Shaping a minibinder for a Prevotellaceae protein

How can a binder cover exposed aromatic rings while also satisfying the charged and polar groups around them? That is the problem at this site on a large polyvalent protein-associated domain-containing protein from Prevotellaceae. Nonpolar surfaces favor burial, whereas charges give up their water at a cost unless they find a partner.

The target sequence, which may be one domain of the protein: MKQNNNHRTEEDYYIESKRLRAEVMQIADTLKNCPMRFTVTNGIRMDVEVTKSDLKTIASKNTQDNRFNAFKNKLAQDIKGFIEKAKYEGWREVIPGKHPETAFFAYFSRELGEKAYLCIRKISNTGLFKPYAIIDQKTFDAEIQNLRK

The starting minibinder, 67 residues long: GKDKDKDGGKDKEKERRLREKLDALREQFFDRMAKASDDDQEKVINEEFNKKYAETMAKLAAVLAAN

Predicted structure:
């Protein structure tokens, strides 16, 4: 079966993405009432709290690119490694009225064969930094350009 | 009339000043955090931001609700 090792189909990535999402959900279930805490130090110092709900949110946020969705779900399984080695890239404000519970979004990057960005939000009423999404380069470029205006 | 124009102008000025204050708080937060070297500094920076941001957002919400 000589073609499949290097040229996976969109359906193959969809199936892989779903499997990896289920594994993220299992990891999230192990957290229950015991959130994880990790520190970013590359470019900014930030203590990030990761709960069951945070992992489930990341797992549920998909792009139209199923290959990236599978990659994102693999990264979410080792969110500690992502956070502790991520590089600060920038921040953006929230549109007033859209996310009243969020003070801002901050973005951090890792390159593991390809570049991915972790979006962290600061929760206004608790002051906690919580991961919100793992996004691709195209989405990041669109979001950061808006913040610079 | 004039009272509405004055009240509308005050509300718009308040909103603008509060939005500028939020921007300044965010910029100050990131500048200070880039210089933070330990957990104690991060905690202080975070707590000061949380307090000022919450106060400013409450004022902004009140101004927007009055419209």
């Amino acid at each position: 079966m000589k073609q499949n090792n290097n040229h996976r189909t969109e359906e193959d990535y969809y199936i892989e993405s779903k499997r990896l999402r289920a594994e993220v959900m299992q990891i999230a279930d192990t957290l229950k009432n015991c959130p994880m805490r990790f520190t970013v130090t590359n470019g900014i110092r930030m203590d990030v709290e990761v709960t069951k709900s945070d992992l489930k949110t990341i797992a549920s946020k998909n792009t139209q690119d199923n290959r990236f969705n599978a990659f994102k779900n693999k990264l979410a399984q080792d969110i500690k490694g992502f956070i502790e080695k991520a590089k600060y890239e920038g921040w953006r404000e929230v549109i007033p009225g859209k996310h009243p519970e969020t003070a801002f979004f901050a973005y951090f990057s890792r390159e593991l064969g390809e570049k991915a960005y972790l979006c962290i939000r600061k929760i206004s009423n608790t002051g906690l930094f919580k991961p919100y999404a793992i996004i691709d380069q195209k989405t990041f470029d669109a979001e950061i350009q808006n913040l610079r205006k | 009339g004039k009272d509405k124009d004055k009240d509308g102008g005050k509300d718009k000025e308040k909103e603008r000043r509060l939005r500028e204050k939020l921007d300044a708080l965010r910029e100050q937060f990131f500048d200070r955090m880039a210089k933070a070297s330990d957990d104690d500094q991060e905690k202080v920076i975070n707590e000061e931001f949380n307090k000022k941001y919450a106060e400013t957002m409450a004022k902004l919400a009140a101004v927007l609700a009055a419209n």

The binder meets the site with two helices. At the start, helix 1 lies over the target's strand residues Y88, W91 and F104, while helix 2 reaches the target's R45, A103 and K122. All structures and outcomes here are computed, not measured, and real binding may differ. Each mutant is made from, and compared with, the baseline, meaning the best design so far.

1. What is the expected affinity change for the D39K, E42A mutant? Prediction: A decrease. In the baseline, D39 on helix 2 forms a salt bridge with target R45, and E42 rests against target R45, M46 and D47. The mutant cannot be placed reliably. Both acids lie near target D47, but any relief from that repulsion is probably outweighed by the lost contacts and by a lysine facing an arginine.

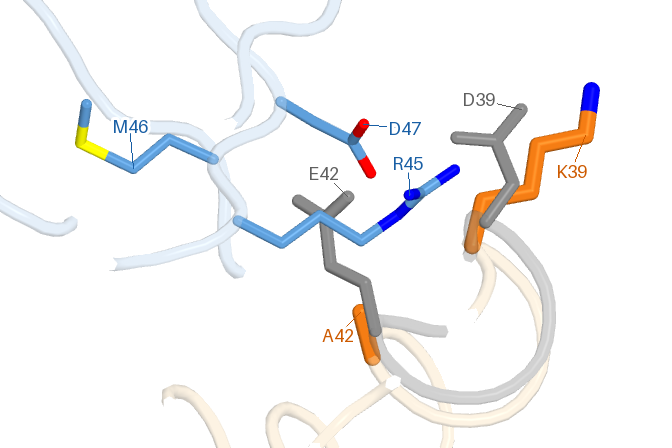
D39K and E42A beside target R45, M46 and D47, with old side chains in gray, new ones in orange and target residues in blue. Only one of the repeated predictions is pictured each time, with dashes for its possible hydrogen bonds; only those that persist from model to model count as bonds in the text.

2. Is the E27D, F30V mutant predicted to bind the target more strongly? Prediction: Yes, it appears to bind far more strongly. On helix 1, E27 only grazes target W91, whereas the shorter D27 lies against it, hydrogen-bonds to it and forms a salt bridge with target R148. V30 keeps the contacts of F30 with target Y88, W91 and F104, though not I44, and binder M33 gains a backbone hydrogen bond with target R45. Smaller side chains may let the helix settle better, but neither change is tested alone. Both enter the baseline.

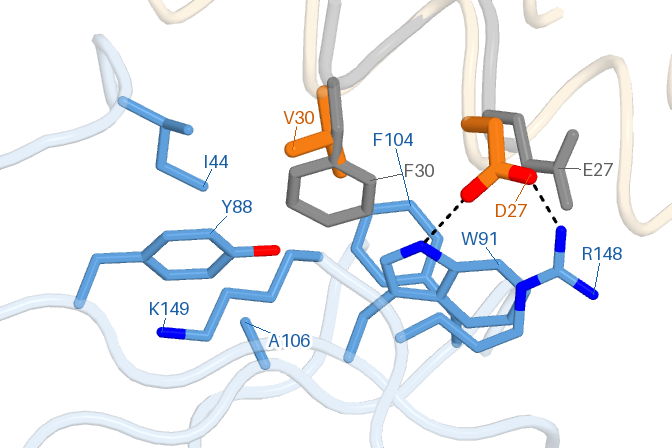
E27D and F30V among target I44, Y88, W91, F104 and R148.

3. I need a binder at least as good as the baseline. Does the R26K, N46T mutant clear that bar? Prediction: No, it falls far short. Binder R26 lies along target W91, E93 and F104 and hydrogen-bonds to the backbone of target A103, while binder N46 hydrogen-bonds to target K122. Lysine keeps the charge and threonine stays polar, but both have different shapes, and no dependable complex emerges.

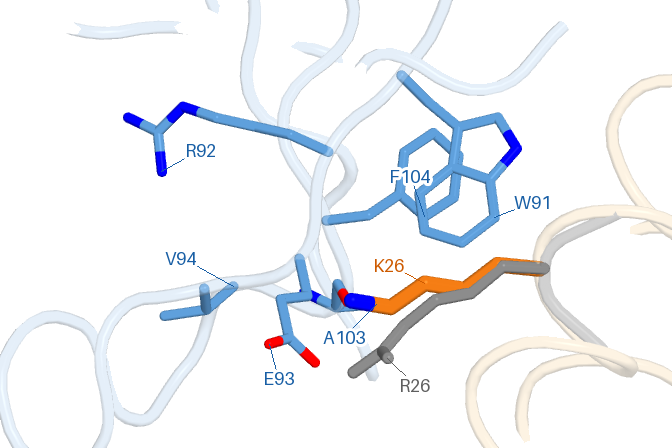
R26K overlaid on the baseline pose, near target W91, E93, A103 and F104.

4. How is affinity expected to change with D23L and V30L? Prediction: A large decrease. Binder D23 touches target W91 and pairs with target R148, and V30 sits against the target's aromatic rings. The mutant's placement is uncertain. Leucine cannot form the salt bridge at position 23 and adds bulk at position 30, and either could be responsible.

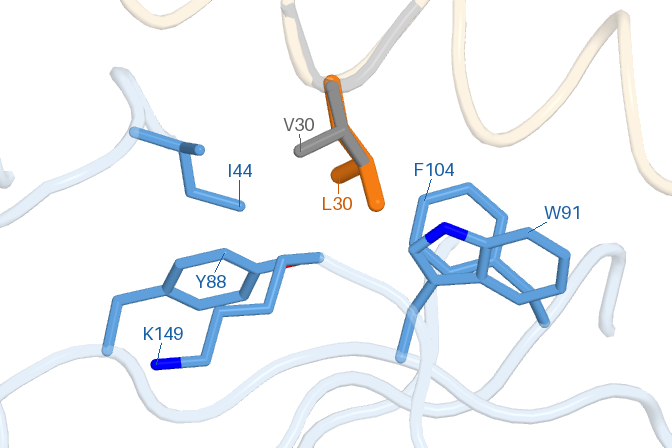
V30L overlaid on the baseline pose, near target I44, Y88, W91 and F104.

5. Is the D27E, V30W mutant predicted to bind more tightly? Prediction: No, it appears to bind far more weakly. Both changes enlarge helix 1 side chains that meet target W91, and the binder finds no clear position. Glutamate may overreach the polar partners of D27, while tryptophan may crowd target Y88 and F104.

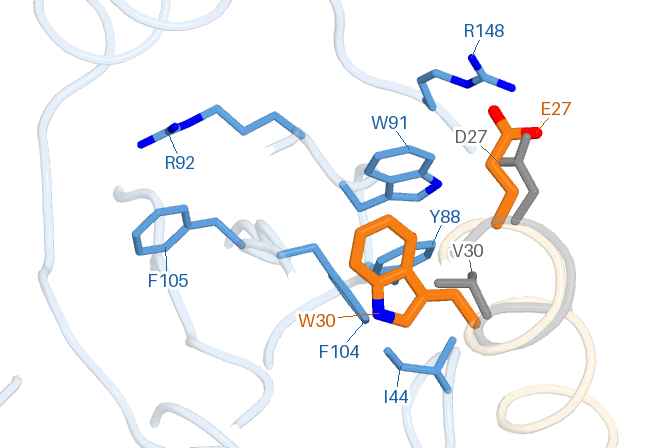
D27E and V30W set on the baseline pose, with target Y88, W91, F104 and R148.

6. I need to match the baseline at least. Does the M33K, N50D mutant manage that? Prediction: No, it misses by a wide margin. Binder M33 bonds backbone to backbone with target R45, and binder N50 hydrogen-bonds to target K122 and the backbone of target T126. Aspartate lacks the amide's hydrogen-bond donor, and lysine puts a charge where a nonpolar chain sits. Without a reliable structure, these remain possible causes only.

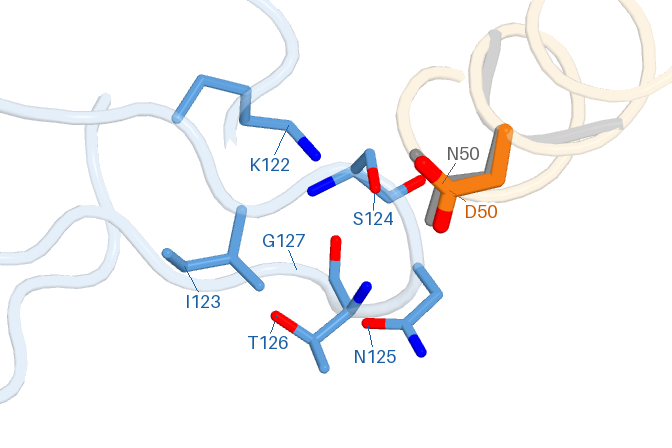
N50D set on the baseline pose, with target K122, N125 and T126.

7. What is the expected affinity change for the V30W, N46D mutant? Prediction: A steep decrease. V30 fits against target Y88, W91 and F104, and N46 meets target K122 and G127. An aspartate might be expected to suit the lysine, yet the mutant has no trustworthy pose. Crowding by tryptophan is plausible, although the new charge could also contribute.

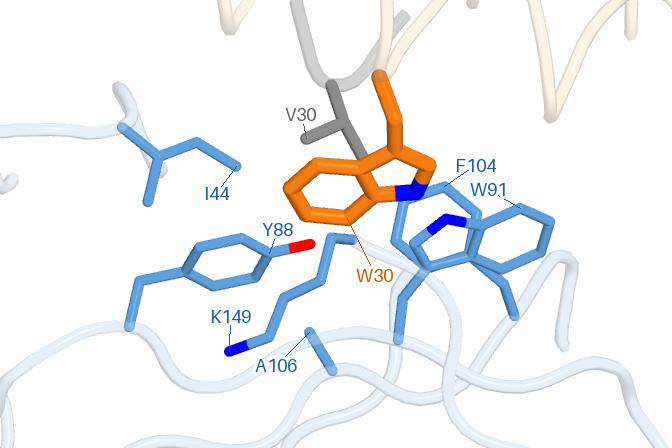
V30W with target I44, Y88, W91 and F104.

8. Is the D23Y, V30N mutant predicted to bind more strongly? Prediction: No, it appears to bind more weakly. The binder adopts a different pose. Position 23 leaves target W91 and R148 for R92, I95 and E143, and position 30 leaves the aromatic patch for target T57. A polar amide probably suits those rings poorly, and the tyrosine's new contacts do not add up to a better design.

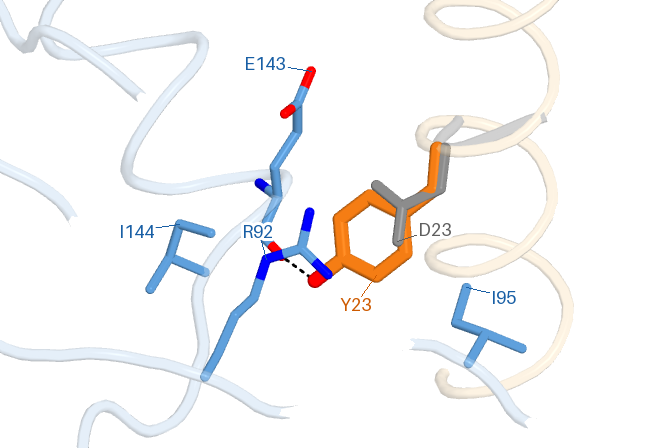
D23Y near target R92, I95 and E143, with the old binder laid onto the new pose.

9. I need something no worse than the baseline. Does the N46T mutant qualify? Prediction: No, it falls far short. N46 on helix 2 hydrogen-bonds to target K122 and touches target G127, and this single change is enough to leave the complex uncertain. Threonine branches next to the backbone, which may strain the helix or fit badly against the target's loop. It could account for the result of mutant 3 without any effect from R26K.

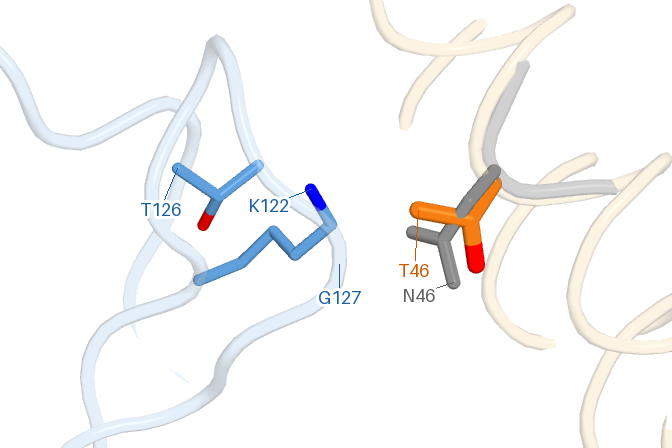
N46T overlaid on the baseline pose, beside target K122, T126 and G127.

10. What is D39E expected to do to affinity? Prediction: Lower it sharply. Binder D39 forms a salt bridge with target R45. Glutamate carries the same charge one methylene farther out, yet no convincing arrangement results. This suggests that side-chain length matters here, and that negative charge alone is not enough.

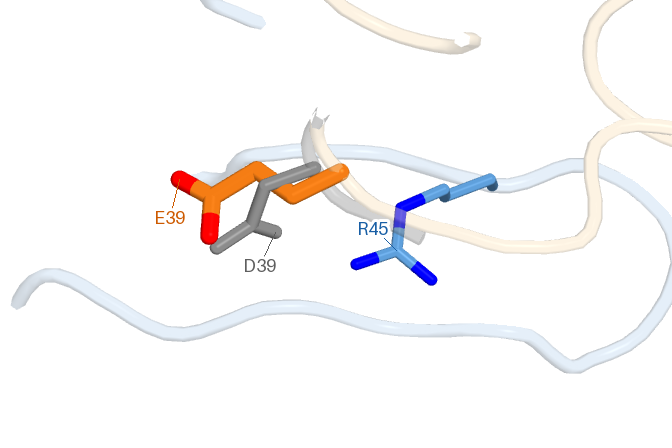
D39E overlaid on the baseline pose, beside target R45.

11. Is stronger binding predicted for the D27E, N50Q mutant? Prediction: No, binding appears much weaker. D27 engages target W91 and R148, while N50 engages target K122, N125 and T126. Each change keeps the functional group but lengthens its tether, and the binder can no longer be placed with confidence. The extra reach may misalign hydrogen bonds at either site.

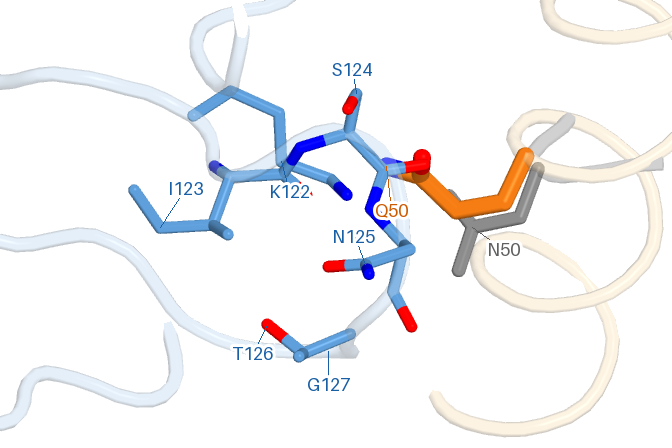
N50Q set on the baseline pose, near target K122, N125 and T126.

12. I need a binder at least as good as the baseline. Does the R26S, M33D mutant get there? Prediction: No, it lands far below. Serine is probably too short to cover target W91 and F104 as R26 does. The bond from M33 to target R45 needs only backbone atoms, but aspartate may unsettle the helix that presents them. No reliable pose is available to test either idea.

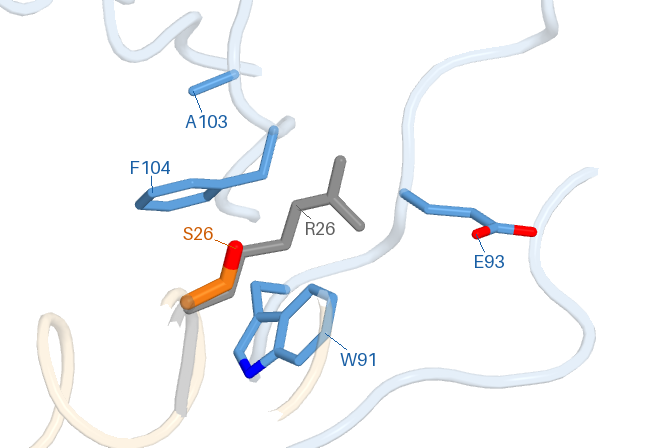
R26S set on the baseline pose, near target W91, E93, A103 and F104.

13. What is the expected affinity change for the D27E, Y53F mutant? Prediction: A decrease. E27 merely brushes target W91, losing the hydrogen bond to it and the salt bridge with target R148. On helix 2, F53 meets target A103 and S124 just as Y53 does. Elsewhere, binder M33 gains contact with target I44, and binder F49 loses target F104. The contacts point toward position 27, though the two changes are not separated.

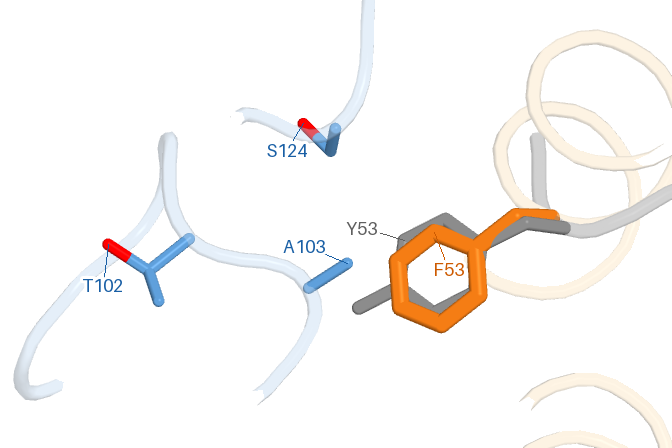
Y53F beside target T102, A103 and S124.

14. Is the E42P, N50T mutant predicted to hold the target more tightly? Prediction: No, it appears to bind far more weakly. Binder E42 lies against target R45 and forms a salt bridge with it, while N50 bonds to target K122 and T126. The new pose is unresolved. Proline removes the charge and may disrupt helix 2, and threonine may not reach the partners of the amide.

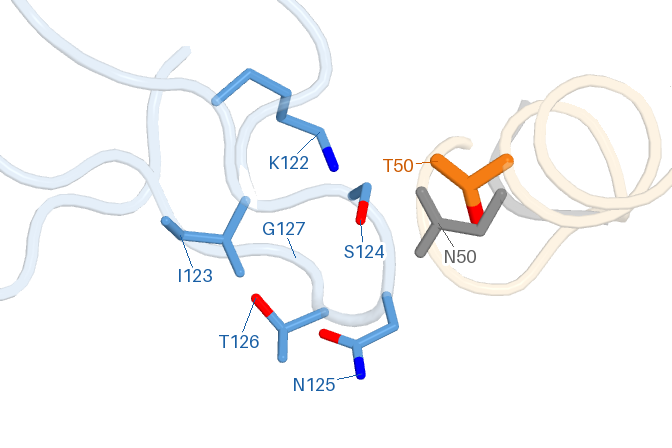
N50T overlaid on the baseline pose, with target K122, N125 and T126.

15. I need to equal or beat the baseline. Does the D27Q, N46W mutant do so? Prediction: No, it falls far short. Neutral glutamine cannot reproduce the salt bridge from D27 to target R148, and tryptophan brings a large ring to where N46 meets target K122 and G127. Lost pairing or crowding could explain why the binder has no well-defined placement.

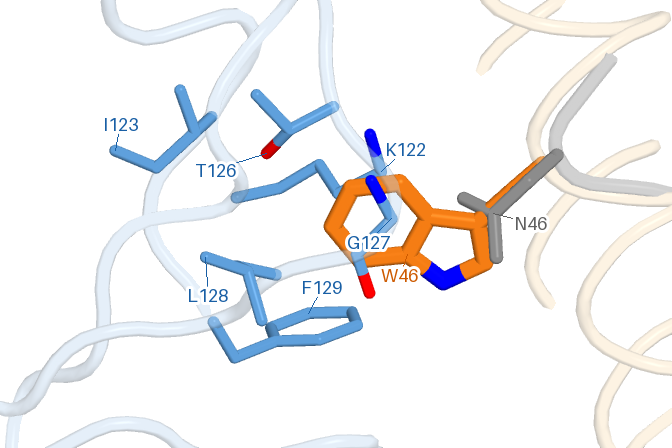
N46W overlaid on the baseline pose, near target K122, T126, G127 and F129.

16. How is affinity expected to change with A36E and N46W? Prediction: A large decrease. A36, in the loop between the binder's helices, only skims target R45. A glutamate could in principle pair with that arginine, but no credible complex forms. The bulky replacement for N46, shared with mutant 15, is a reasonable suspect, although it is not tested alone.

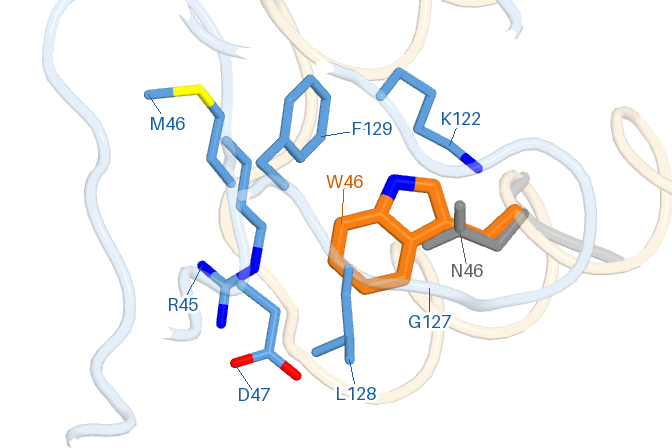
N46W set on the baseline pose, near target R45, D47, K122 and G127.

17. Is the Y53H mutant predicted to bind the target more strongly? Prediction: Yes, it appears to bind more strongly. Y53 on helix 2 touches target A103 and S124, whereas the smaller H53 touches only A103. Binder N46 also loses its contacts with target K122 and G127, so its hydrogen bond seems dispensable here. These losses do not explain the gain. Y53H joins the baseline.

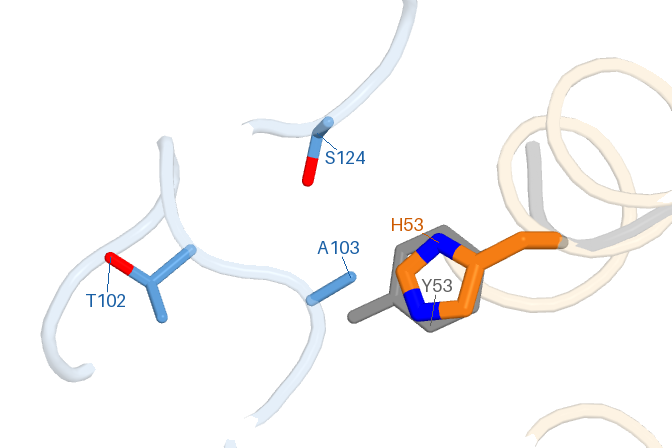
Y53H beside target T102, A103 and S124.

18. I need a binder at least as good as the baseline. Does the D23S, R26I mutant clear that bar? Prediction: Yes, and surpasses it. D23 touches target W91 but holds its negative charge near target E93, while neutral S23 hydrogen-bonds to both E93 and R148 of the target. I26 keeps the contacts of R26 with target W91 and F104 but gives up the bond to target A103, and binder D27 loses its salt bridge with R148. Less repulsion and a compact nonpolar cover for the rings may outweigh those losses, though each change's share is unknown. Both are carried forward.

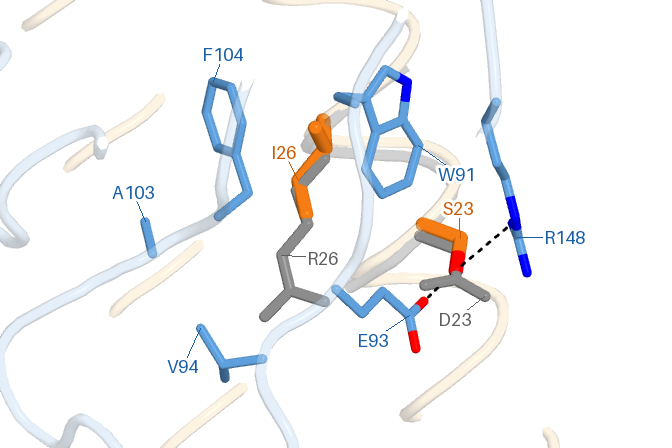
D23S and R26I among target W91, E93, A103, F104 and R148.

19. What is the expected affinity change for the S23M, V30Y mutant? Prediction: A large decrease. S23 hydrogen-bonds to target E93 and R148, and V30 now nestles against target I44, Y88 and F104. The mutant cannot be positioned reliably. Methionine lacks the hydroxyl for those bonds, and tyrosine is probably too large for the space that valine fills.

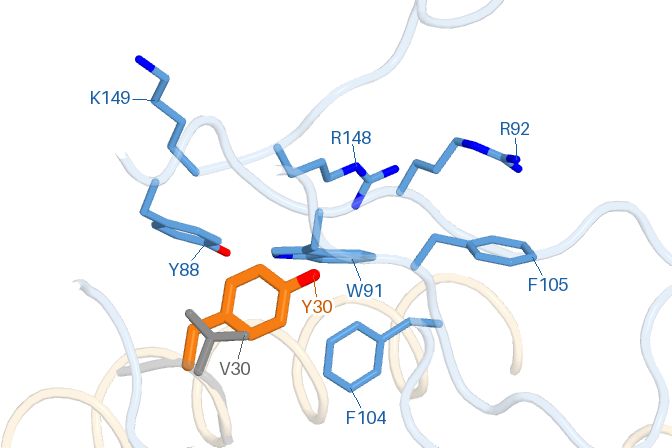
V30Y overlaid on the baseline pose, near target Y88, W91, F104 and R148.

The best design overall is mutant 18, which carries D23S, R26I, E27D, F30V and Y53H. It is predicted to be far better than the start, and its interface is modelled with confidence.

Its sequence: GKDKDKDGGKDKEKERRLREKLSALIDQFVDRMAKASDDDQEKVINEEFNKKHAETMAKLAAVLAAN

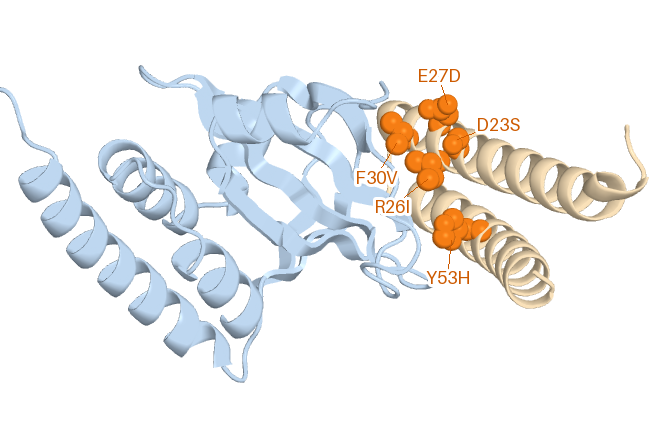
The whole final complex, with the target in pale blue, the binder in pale orange and the side chains that differ from the start as orange spheres.

What does this target want from a binder? The predictions favor nonpolar cover for its aromatic patch, with compact side chains at binder positions 26 and 30. I26 meets target W91 and F104, and V30 meets target I44, Y88 and F104, while the binder's F29 and F49 also close around F104. At the rim, short polar side chains do well: S23 for target E93 and R148, D27 for target W91, and N50 for target K122 and T126. Target R45 is held by the binder's D39, E42 and M33 backbone. Histidine is favored over tyrosine at binder position 53, beside target A103, and asparagine is the safest choice at position 46, even though its earlier contacts are gone.

The predictions argue most directly against glutamate at binder position 39 and threonine at 46, each tested alone. From paired changes, they also discourage larger or polar residues at 30, longer side chains at 27, bulky ones at 23 and 46, charges at 33, and replacing E42 or N50. Keeping a charge or functional group is no guarantee at this site, where predicted binding also seems to depend on side-chain length and shape.